# Reshaping a minibinder against the PDZ domain of PDLIM3

A helix, nearby strands and their flanking loops form the surface that this 94-residue helical minibinder covers on the PDZ domain of human PDZ and LIM domain protein 3 (PDLIM3). All structures and outcomes here are computed, and none has been checked by experiment.

Target sequence: MPQTVILPGPAPWGFRLSGGIDFNQPLVITRITPGSKAAAANLCPGDVILAIDGFGTESMTHADAQDRIKAAAHQLCLKIDRGE

Starting binder: SELEEFERIAKKLKKAVSNPLMQRAIDIQEKAGRAEYKRTGKSSHYLRQFKHLLELAEKGEYKEALAWLDEMGMPDLPEEDIKEFDRLIDKLRQ

The predicted pose of the binder on its target:
């Protein structure tokens, strides 16, 4: 059941990700910094990022995703899949 | 070249931080940037990130620089490098 998470800007956001189409892997959050905006928003390791600011991630390389995440200024809007 | 510029900025960044643990953590991210370049022929993503880190370090914003450094991915590095990076970050946060 996908969810929308909004983090108030600016970066840093407090999460690290892996994956991307260049690795044939989904974009997945792998680490949450304690006390960060990501932690406060209940983002968790294992969350799959489906969209970044409304742009779907299926065709994004790792670097494309990172660039979009870093480019967000006033807020970052993530669509995530937390599994079942 | 773009790689030469990345390496130049990485050198400046390491001079701007005095903490040896932070220098080692930056070394790991520099390795990640070189690995991305080897795979893709591009270093522009890591170059932009290191320029931002340098700006923060030169302002003395080391806590924010650390948070930014921790957020950078390392998709081209083996797990042992990621584990070492995480260990360094955890020590730096204490």
């Amino acid at each position: 059941m996908p969810q929308t998470v909004i983090l108030p800007g600016p970066a840093p956001w407090g999460f690290r990700l892996s994956g991307g189409i260049d690795f044939n892997q989904p974009l997945v959050i792998t680490r949450i910094t304690p006390g960060s905006k990501a932690a406060a928003a209940n983002l968790c390791p294992g969350d799959v990022i489906l969209a970044i600011d409304g742009f779907g991630t299926e065709s994004m390389t790792h670097a494309d995703a990172q660039d979009r995440i870093k480019a967000a200024a006033h807020q970052l809007c993530l669509k995530i899949d937390r599994g079942e | 070249s773009e790689l030469e510029e990345f390496e130049r900025i990485a050198k400046k960044l390491k001079k701007a931080v005095s903490n040896p643990l932070m220098q080692r953590a930056i070394d790991i991210q520099e390795k990640a940037g070189r690995a991305e370049y080897k795979r893709t022929g591009k270093s522009s993503h890591y170059l932009r990130q290191f320029k931002h880190l340098l700006e923060l370090a030169e302002k003395g914003e080391y806590k924010e620089a650390l948070a930014w450094l921790d957020e950078m991915g390392m998709p081209d590095l083996p797990e042992e490098d990621i584990k070492e990076f995480d260990r360094l970050i955890d020590k730096l946060r204490q």

Every substitution is in the binder. Each variant is made from, and compared with, the working design, meaning the best one so far.

## P75→Y

What happens when tyrosine replaces this loop proline?

Result: The variant is predicted to bind far more weakly and is set aside. Tyrosine keeps proline's contacts with target F23 and H62 and adds target S18. The cost may lie in its bulk or in losing the ring that stiffens the loop.

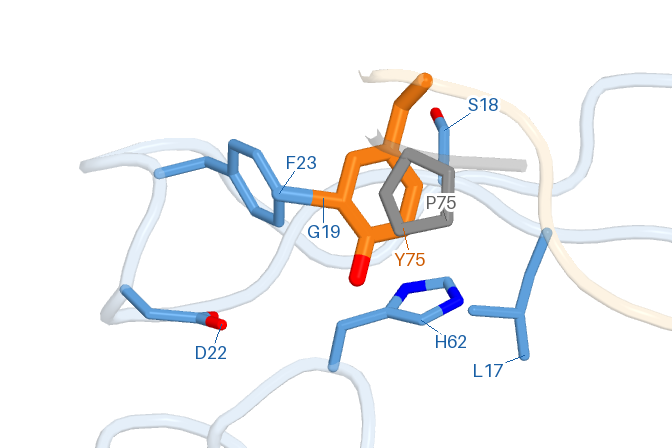
P75→Y near target F23, H62 and S18, with the old side chain gray, the new one orange and target residues blue. Throughout, dashed lines are the polar contacts of just the one model drawn; the discussion ignores those that don't recur across predictions.

## I9→V

Does shortening this helix 1 side chain matter?

Result: The predicted effect is positive, and V9 enters the working design. Neither side chain has a lasting contact with the target. Binder W68 and E71 gain backbone hydrogen bonds with target K70 and Q66, respectively, so the benefit may be indirect.

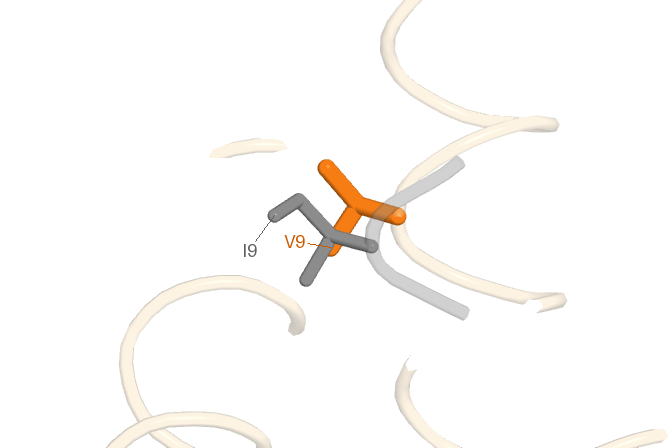
I9→V, with no target residue near enough to show.

## W68→F

How does a smaller aromatic ring fare in helix 4?

Result: Predicted binding is essentially unchanged, so W68 stays. Phenylalanine still rests against target K70, although the backbone hydrogen bond to it disappears, as does binder E71's to target Q66. Those bonds seem dispensable.

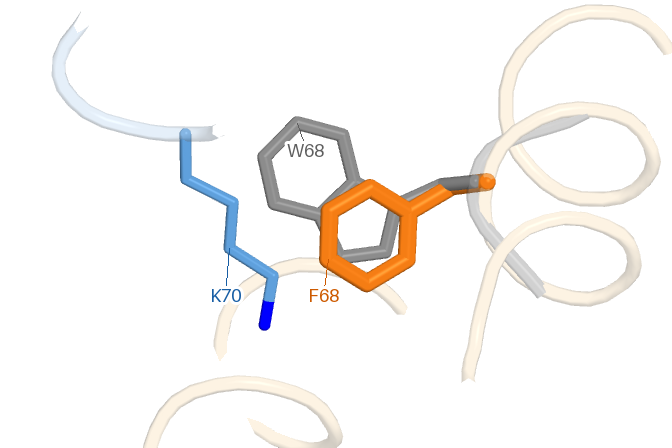
W68→F beside target K70.

## R39→H, G73→N, D86→E, R93→Q

What follows from altering a loop glycine along with charged residues in helices 2 and 5?

Result: This set is expected to reduce affinity sharply and is dropped. Binder N73 adds hydrogen bonds to target H62, Q66 and the L17 backbone. However, binder H39 trades a salt bridge with target D22 for a hydrogen bond, and binder E86 pairs with target R16 but no longer R31. Binder Q93 removes a positive charge near that R31. Lost charge pairs or crowding at position 73 could outweigh the gains.

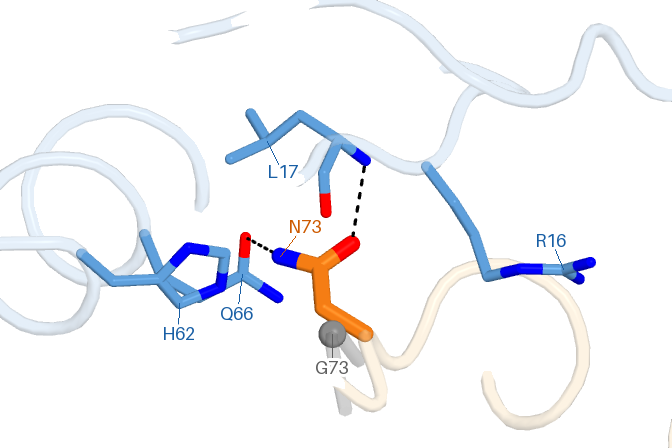
G73→N among target R16, L17, H62 and Q66.

## G73→A

What does a single methyl group do at this loop position?

Result: Alanine comes out behind in the prediction, and glycine stays. Both only graze target R16, L17, H62 and Q66, while neighboring contacts shift, with binder E71 losing target G14 and Q66. The loop may need glycine's small size or backbone freedom.

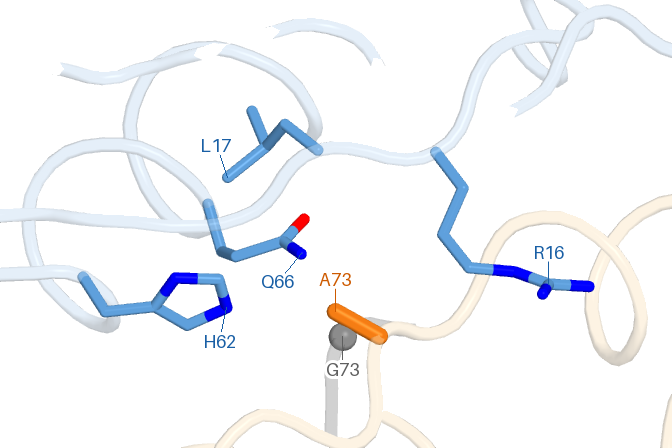
G73→A near target R16, L17, H62 and Q66.

## R39→K, A67→Y, D70→Y, F85→Q

How do two tyrosines in helix 4 fare alongside substitutions in helices 2 and 5?

Result: The predicted effect is strongly negative, and nothing is kept. The complex cannot be modelled reliably, so only the old contacts offer clues. Binder D70 pairs with target R16 and R31, which uncharged tyrosine cannot do. Binder R39, A67 and F85 meet target D22, P12 and R16, respectively, leaving several possible causes.

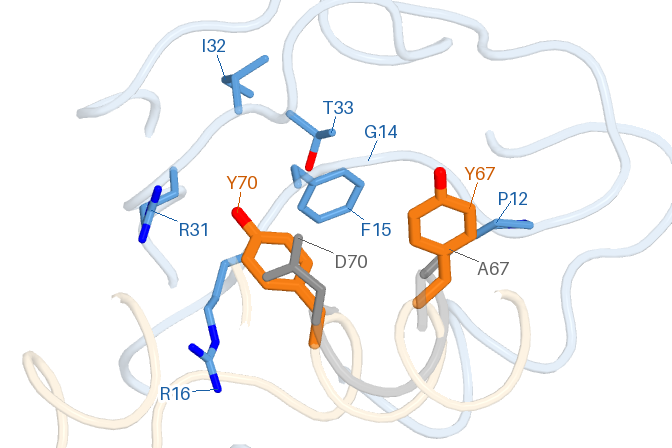
D70→Y and A67→Y near target P12, R16, R31 and T33.

## E71→D, D76→G, D86→G, R93→K

What comes of shortening four charged residues from helix 4 onward?

Result: The variant is predicted to bind more weakly and is not kept. Binder D71 still hydrogen-bonds to the backbone of target W13 and G14, adding F15, but no longer leans on target P12. The glycines give up most contact with target F23 and the salt bridges to target R16 and R31, plausible costs. Binder K93 remains a like charge beside that R31.

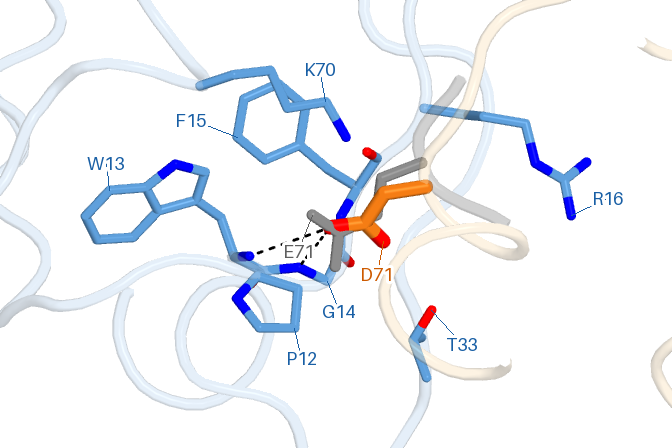
E71→D beside target P12, W13, G14 and F15.

## P75→G

What if this loop residue has no side chain?

Result: Glycine falls far behind in the prediction, so proline remains. Contact with target H62 vanishes, and that with target F23 becomes faint. Since tyrosine also fares badly, proline's compact, rigid ring probably suits this spot.

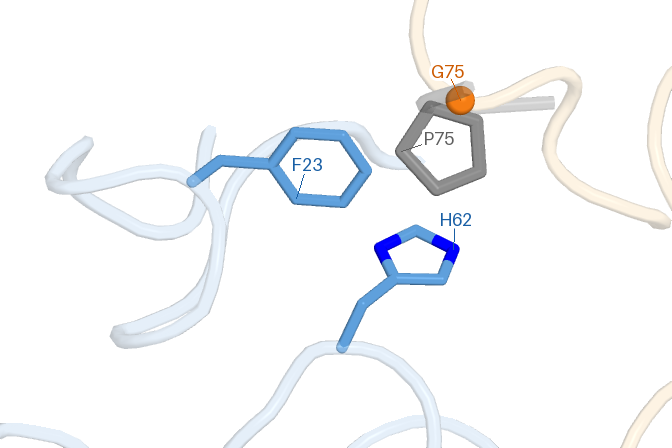
P75→G near target F23 and H62.

## Q49→Y, D76→F, F85→W, D86→Q

How do three large aromatics and an amide fare across helix 3, the loop and helix 5?

Result: A large drop in affinity is expected, and the set is discarded. No trustworthy arrangement of the complex emerges. Binder D86 loses the charge that pairs with target R16 and R31, and bulkier groups might crowd target K70, F23 or R16. The causes cannot be separated.

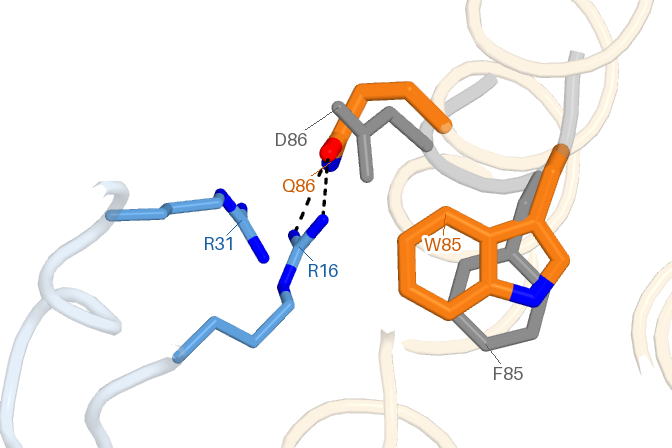
D86→Q and F85→W near target R16 and R31.

## L3→Y, E7→L, W68→F, L92→I

What happens when phenylalanine at 68 is combined with substitutions in helices 1 and 5?

Result: This variant is predicted to bind more tightly, and all four substitutions join the working design. Binder F68 lies against target K70 without the backbone hydrogen bond, while the other three positions make no consistent target contact before or after. W68→F alone is neutral, which points to the others or to the combination. The contacts do not explain the gain.

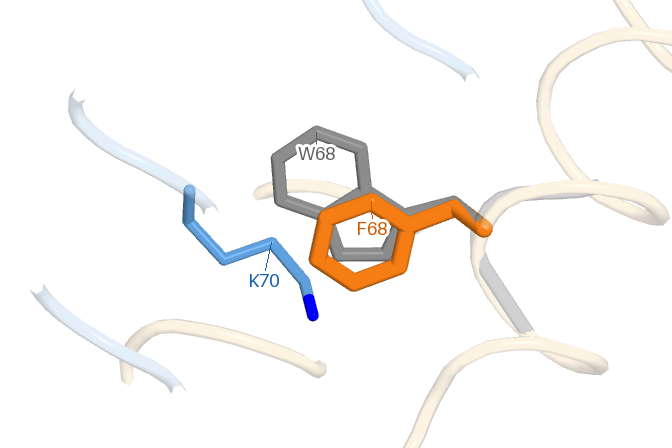
W68→F next to target K70.

## R39→L, D70→W, E71→Q, P75→L

What follows from removing charges in helices 2 and 4 and replacing the loop proline?

Result: The predicted effect is heavily negative, and the working design stands. The binder's placement becomes uncertain. The new side chains cannot form the salt bridges of binder R39 with target D22 or of binder D70 with target R16 and R31. Binder E71's hydrogen bonds to the target W13–G14 backbone and P75's fit against target F23 and H62 are also at risk.

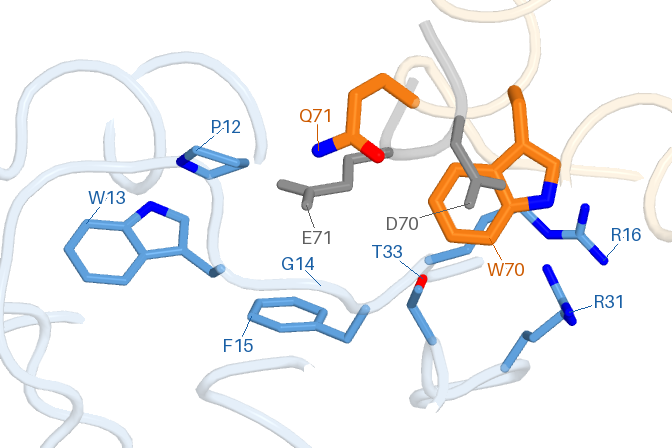
D70→W and E71→Q near target W13, G14, R16 and R31.

## E61→D, A65→L, G73→P, M74→L

How does the design respond to substitutions in and on either side of helix 4?

Result: They are expected to reduce affinity and are left out. Binder P73 presses against target H62 and Q66, L74 keeps methionine's contact with target R16, and positions 61 and 65 stay off the interface. Binder F68 loses target K70, and binder D76 loses target F23. Proline may distort the loop, though it is not tested alone.

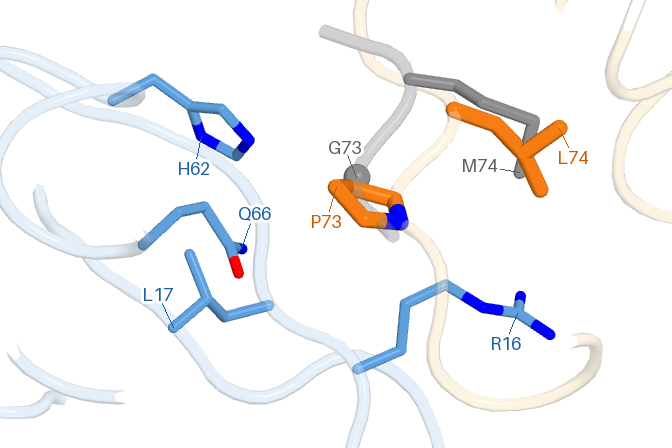
G73→P and M74→L near target R16, L17, H62 and Q66.

## Y62→F

Does this hydroxyl group in helix 4 matter?

Result: The prediction is about level, and tyrosine is retained. Neither ring engages the target, and a new hydrogen bond from binder Q49 to target K70 brings no evident benefit.

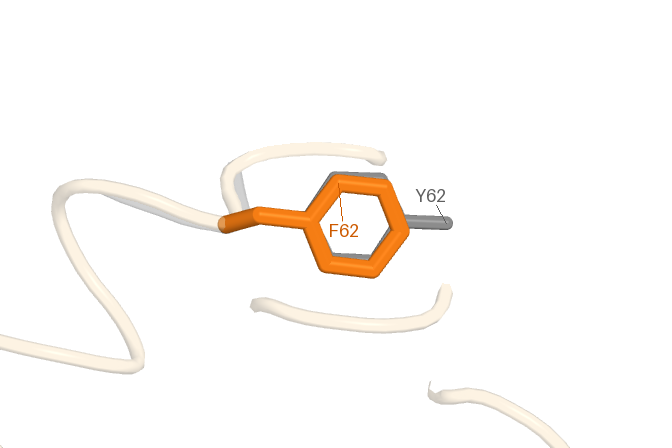
Y62→F, with no target residue within drawing range.

## M74→Q

What does a polar side chain of similar length do in the loop?

Result: The predicted effect is negative, so methionine stays. It lies along target R16, which glutamine only brushes. Arginine's hydrocarbon stem probably favors a nonpolar neighbor.

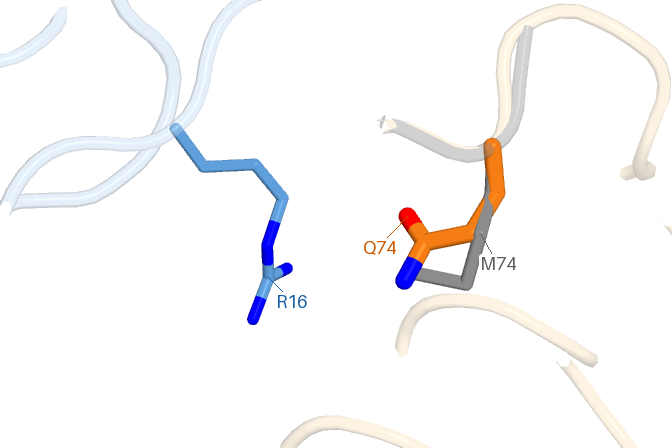
M74→Q beside target R16.

## F85→I

How does a branched side chain compare with the ring in helix 5?

Result: Isoleucine is predicted to bind much more weakly and is not adopted. Contact with target R16 is lost, and binder R39 also parts from target D22 and F23. A flat aromatic face suits arginine and may help seat the whole binder.

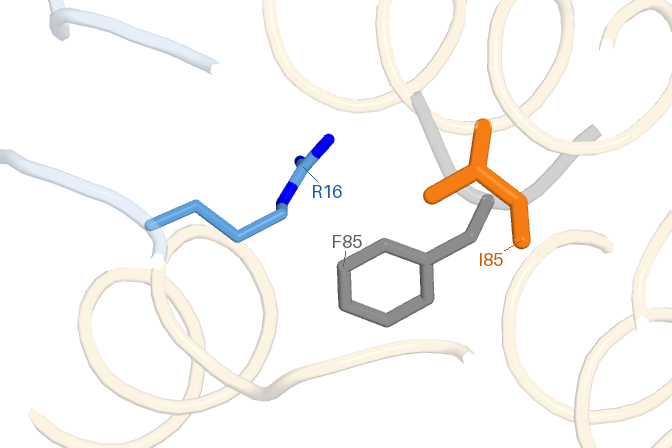
F85→I near target R16.

## R48→N, G73→D, I89→V, R93→K

What does an acidic loop residue do together with shorter side chains in helices 3 and 5?

Result: The variant comes out far behind in the prediction and is dropped. Binder D73 hydrogen-bonds to target H62, Q66 and the L17 backbone, but binder N48 loses the salt bridge to target D67. Near target R31, binder V89 withdraws, K93 stays positive and D90's salt bridge breaks. As with asparagine, extra bonds at position 73 do not rescue the set.

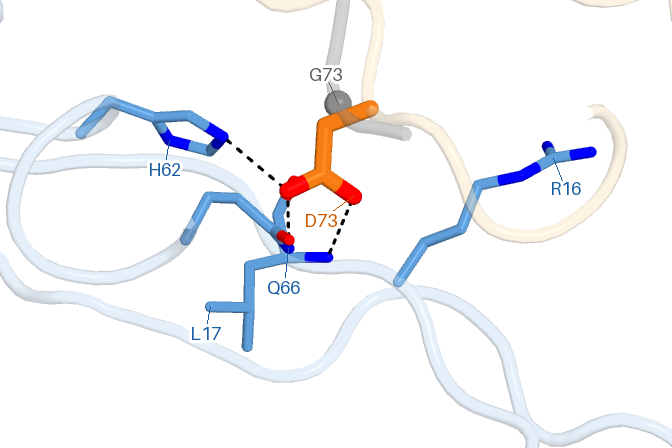
G73→D among target R16, L17, H62 and Q66.

## Q49→E, A67→G, F68→W, M74→P

What happens when tryptophan returns with substitutions in helix 3, helix 4 and the loop?

Result: Expected affinity falls steeply, and the set is not kept. Binder E49 pairs with target K70 but sits near the like charge of target D67. Binder W68 adds contact with target A11 and P12, while G67 nearly loses that P12 and P74 loses target R16. Since the two aromatics at 68 perform alike earlier, the other substitutions are likelier causes.

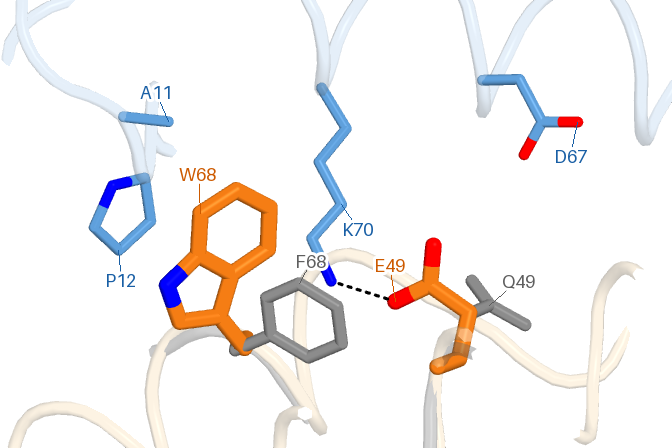
F68→W and Q49→E near target A11, P12, D67 and K70.

## The final design

The best design carries L3→Y, E7→L, I9→V, W68→F and L92→I. It comes out far ahead of the start in the prediction, with a confidently modelled interface, although only position 68 among these consistently touches the target.

Final binder: SEYEEFLRVAKKLKKAVSNPLMQRAIDIQEKAGRAEYKRTGKSSHYLRQFKHLLELAEKGEYKEALAFLDEMGMPDLPEEDIKEFDRLIDKIRQ

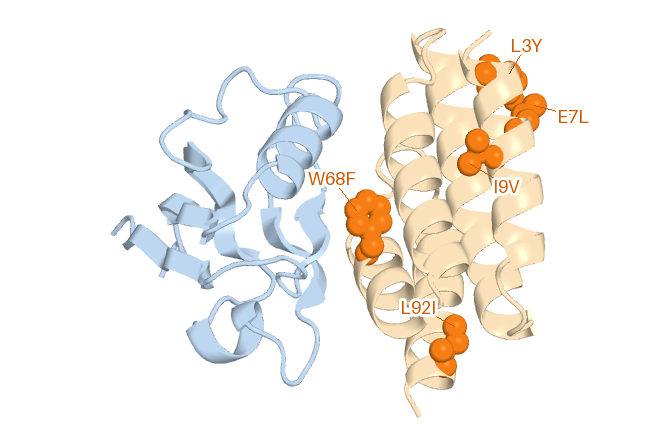
The final complex, with the target pale blue, the binder pale orange and side chains that differ from the start as orange spheres.

## What this target wants

The predictions favor nonpolar support for target R16, from aromatic F85 and from M74 on the binder. They favor binder P75 against target F23 and H62, and glycine at binder position 73. Single substitutions support each of these preferences. Beside target K70, either tryptophan or phenylalanine serves at binder position 68.

Combined substitutions give less certain support for the polar contacts. The predictions favor acidic binder D70 and D86 facing target R16 and R31, binder R39 and R48 facing target D22 and D67, and binder E71 at the target W13–G14 backbone. They weigh against removing these charges, replacing P75 or F85, and giving position 73 a side chain, even one that adds hydrogen bonds.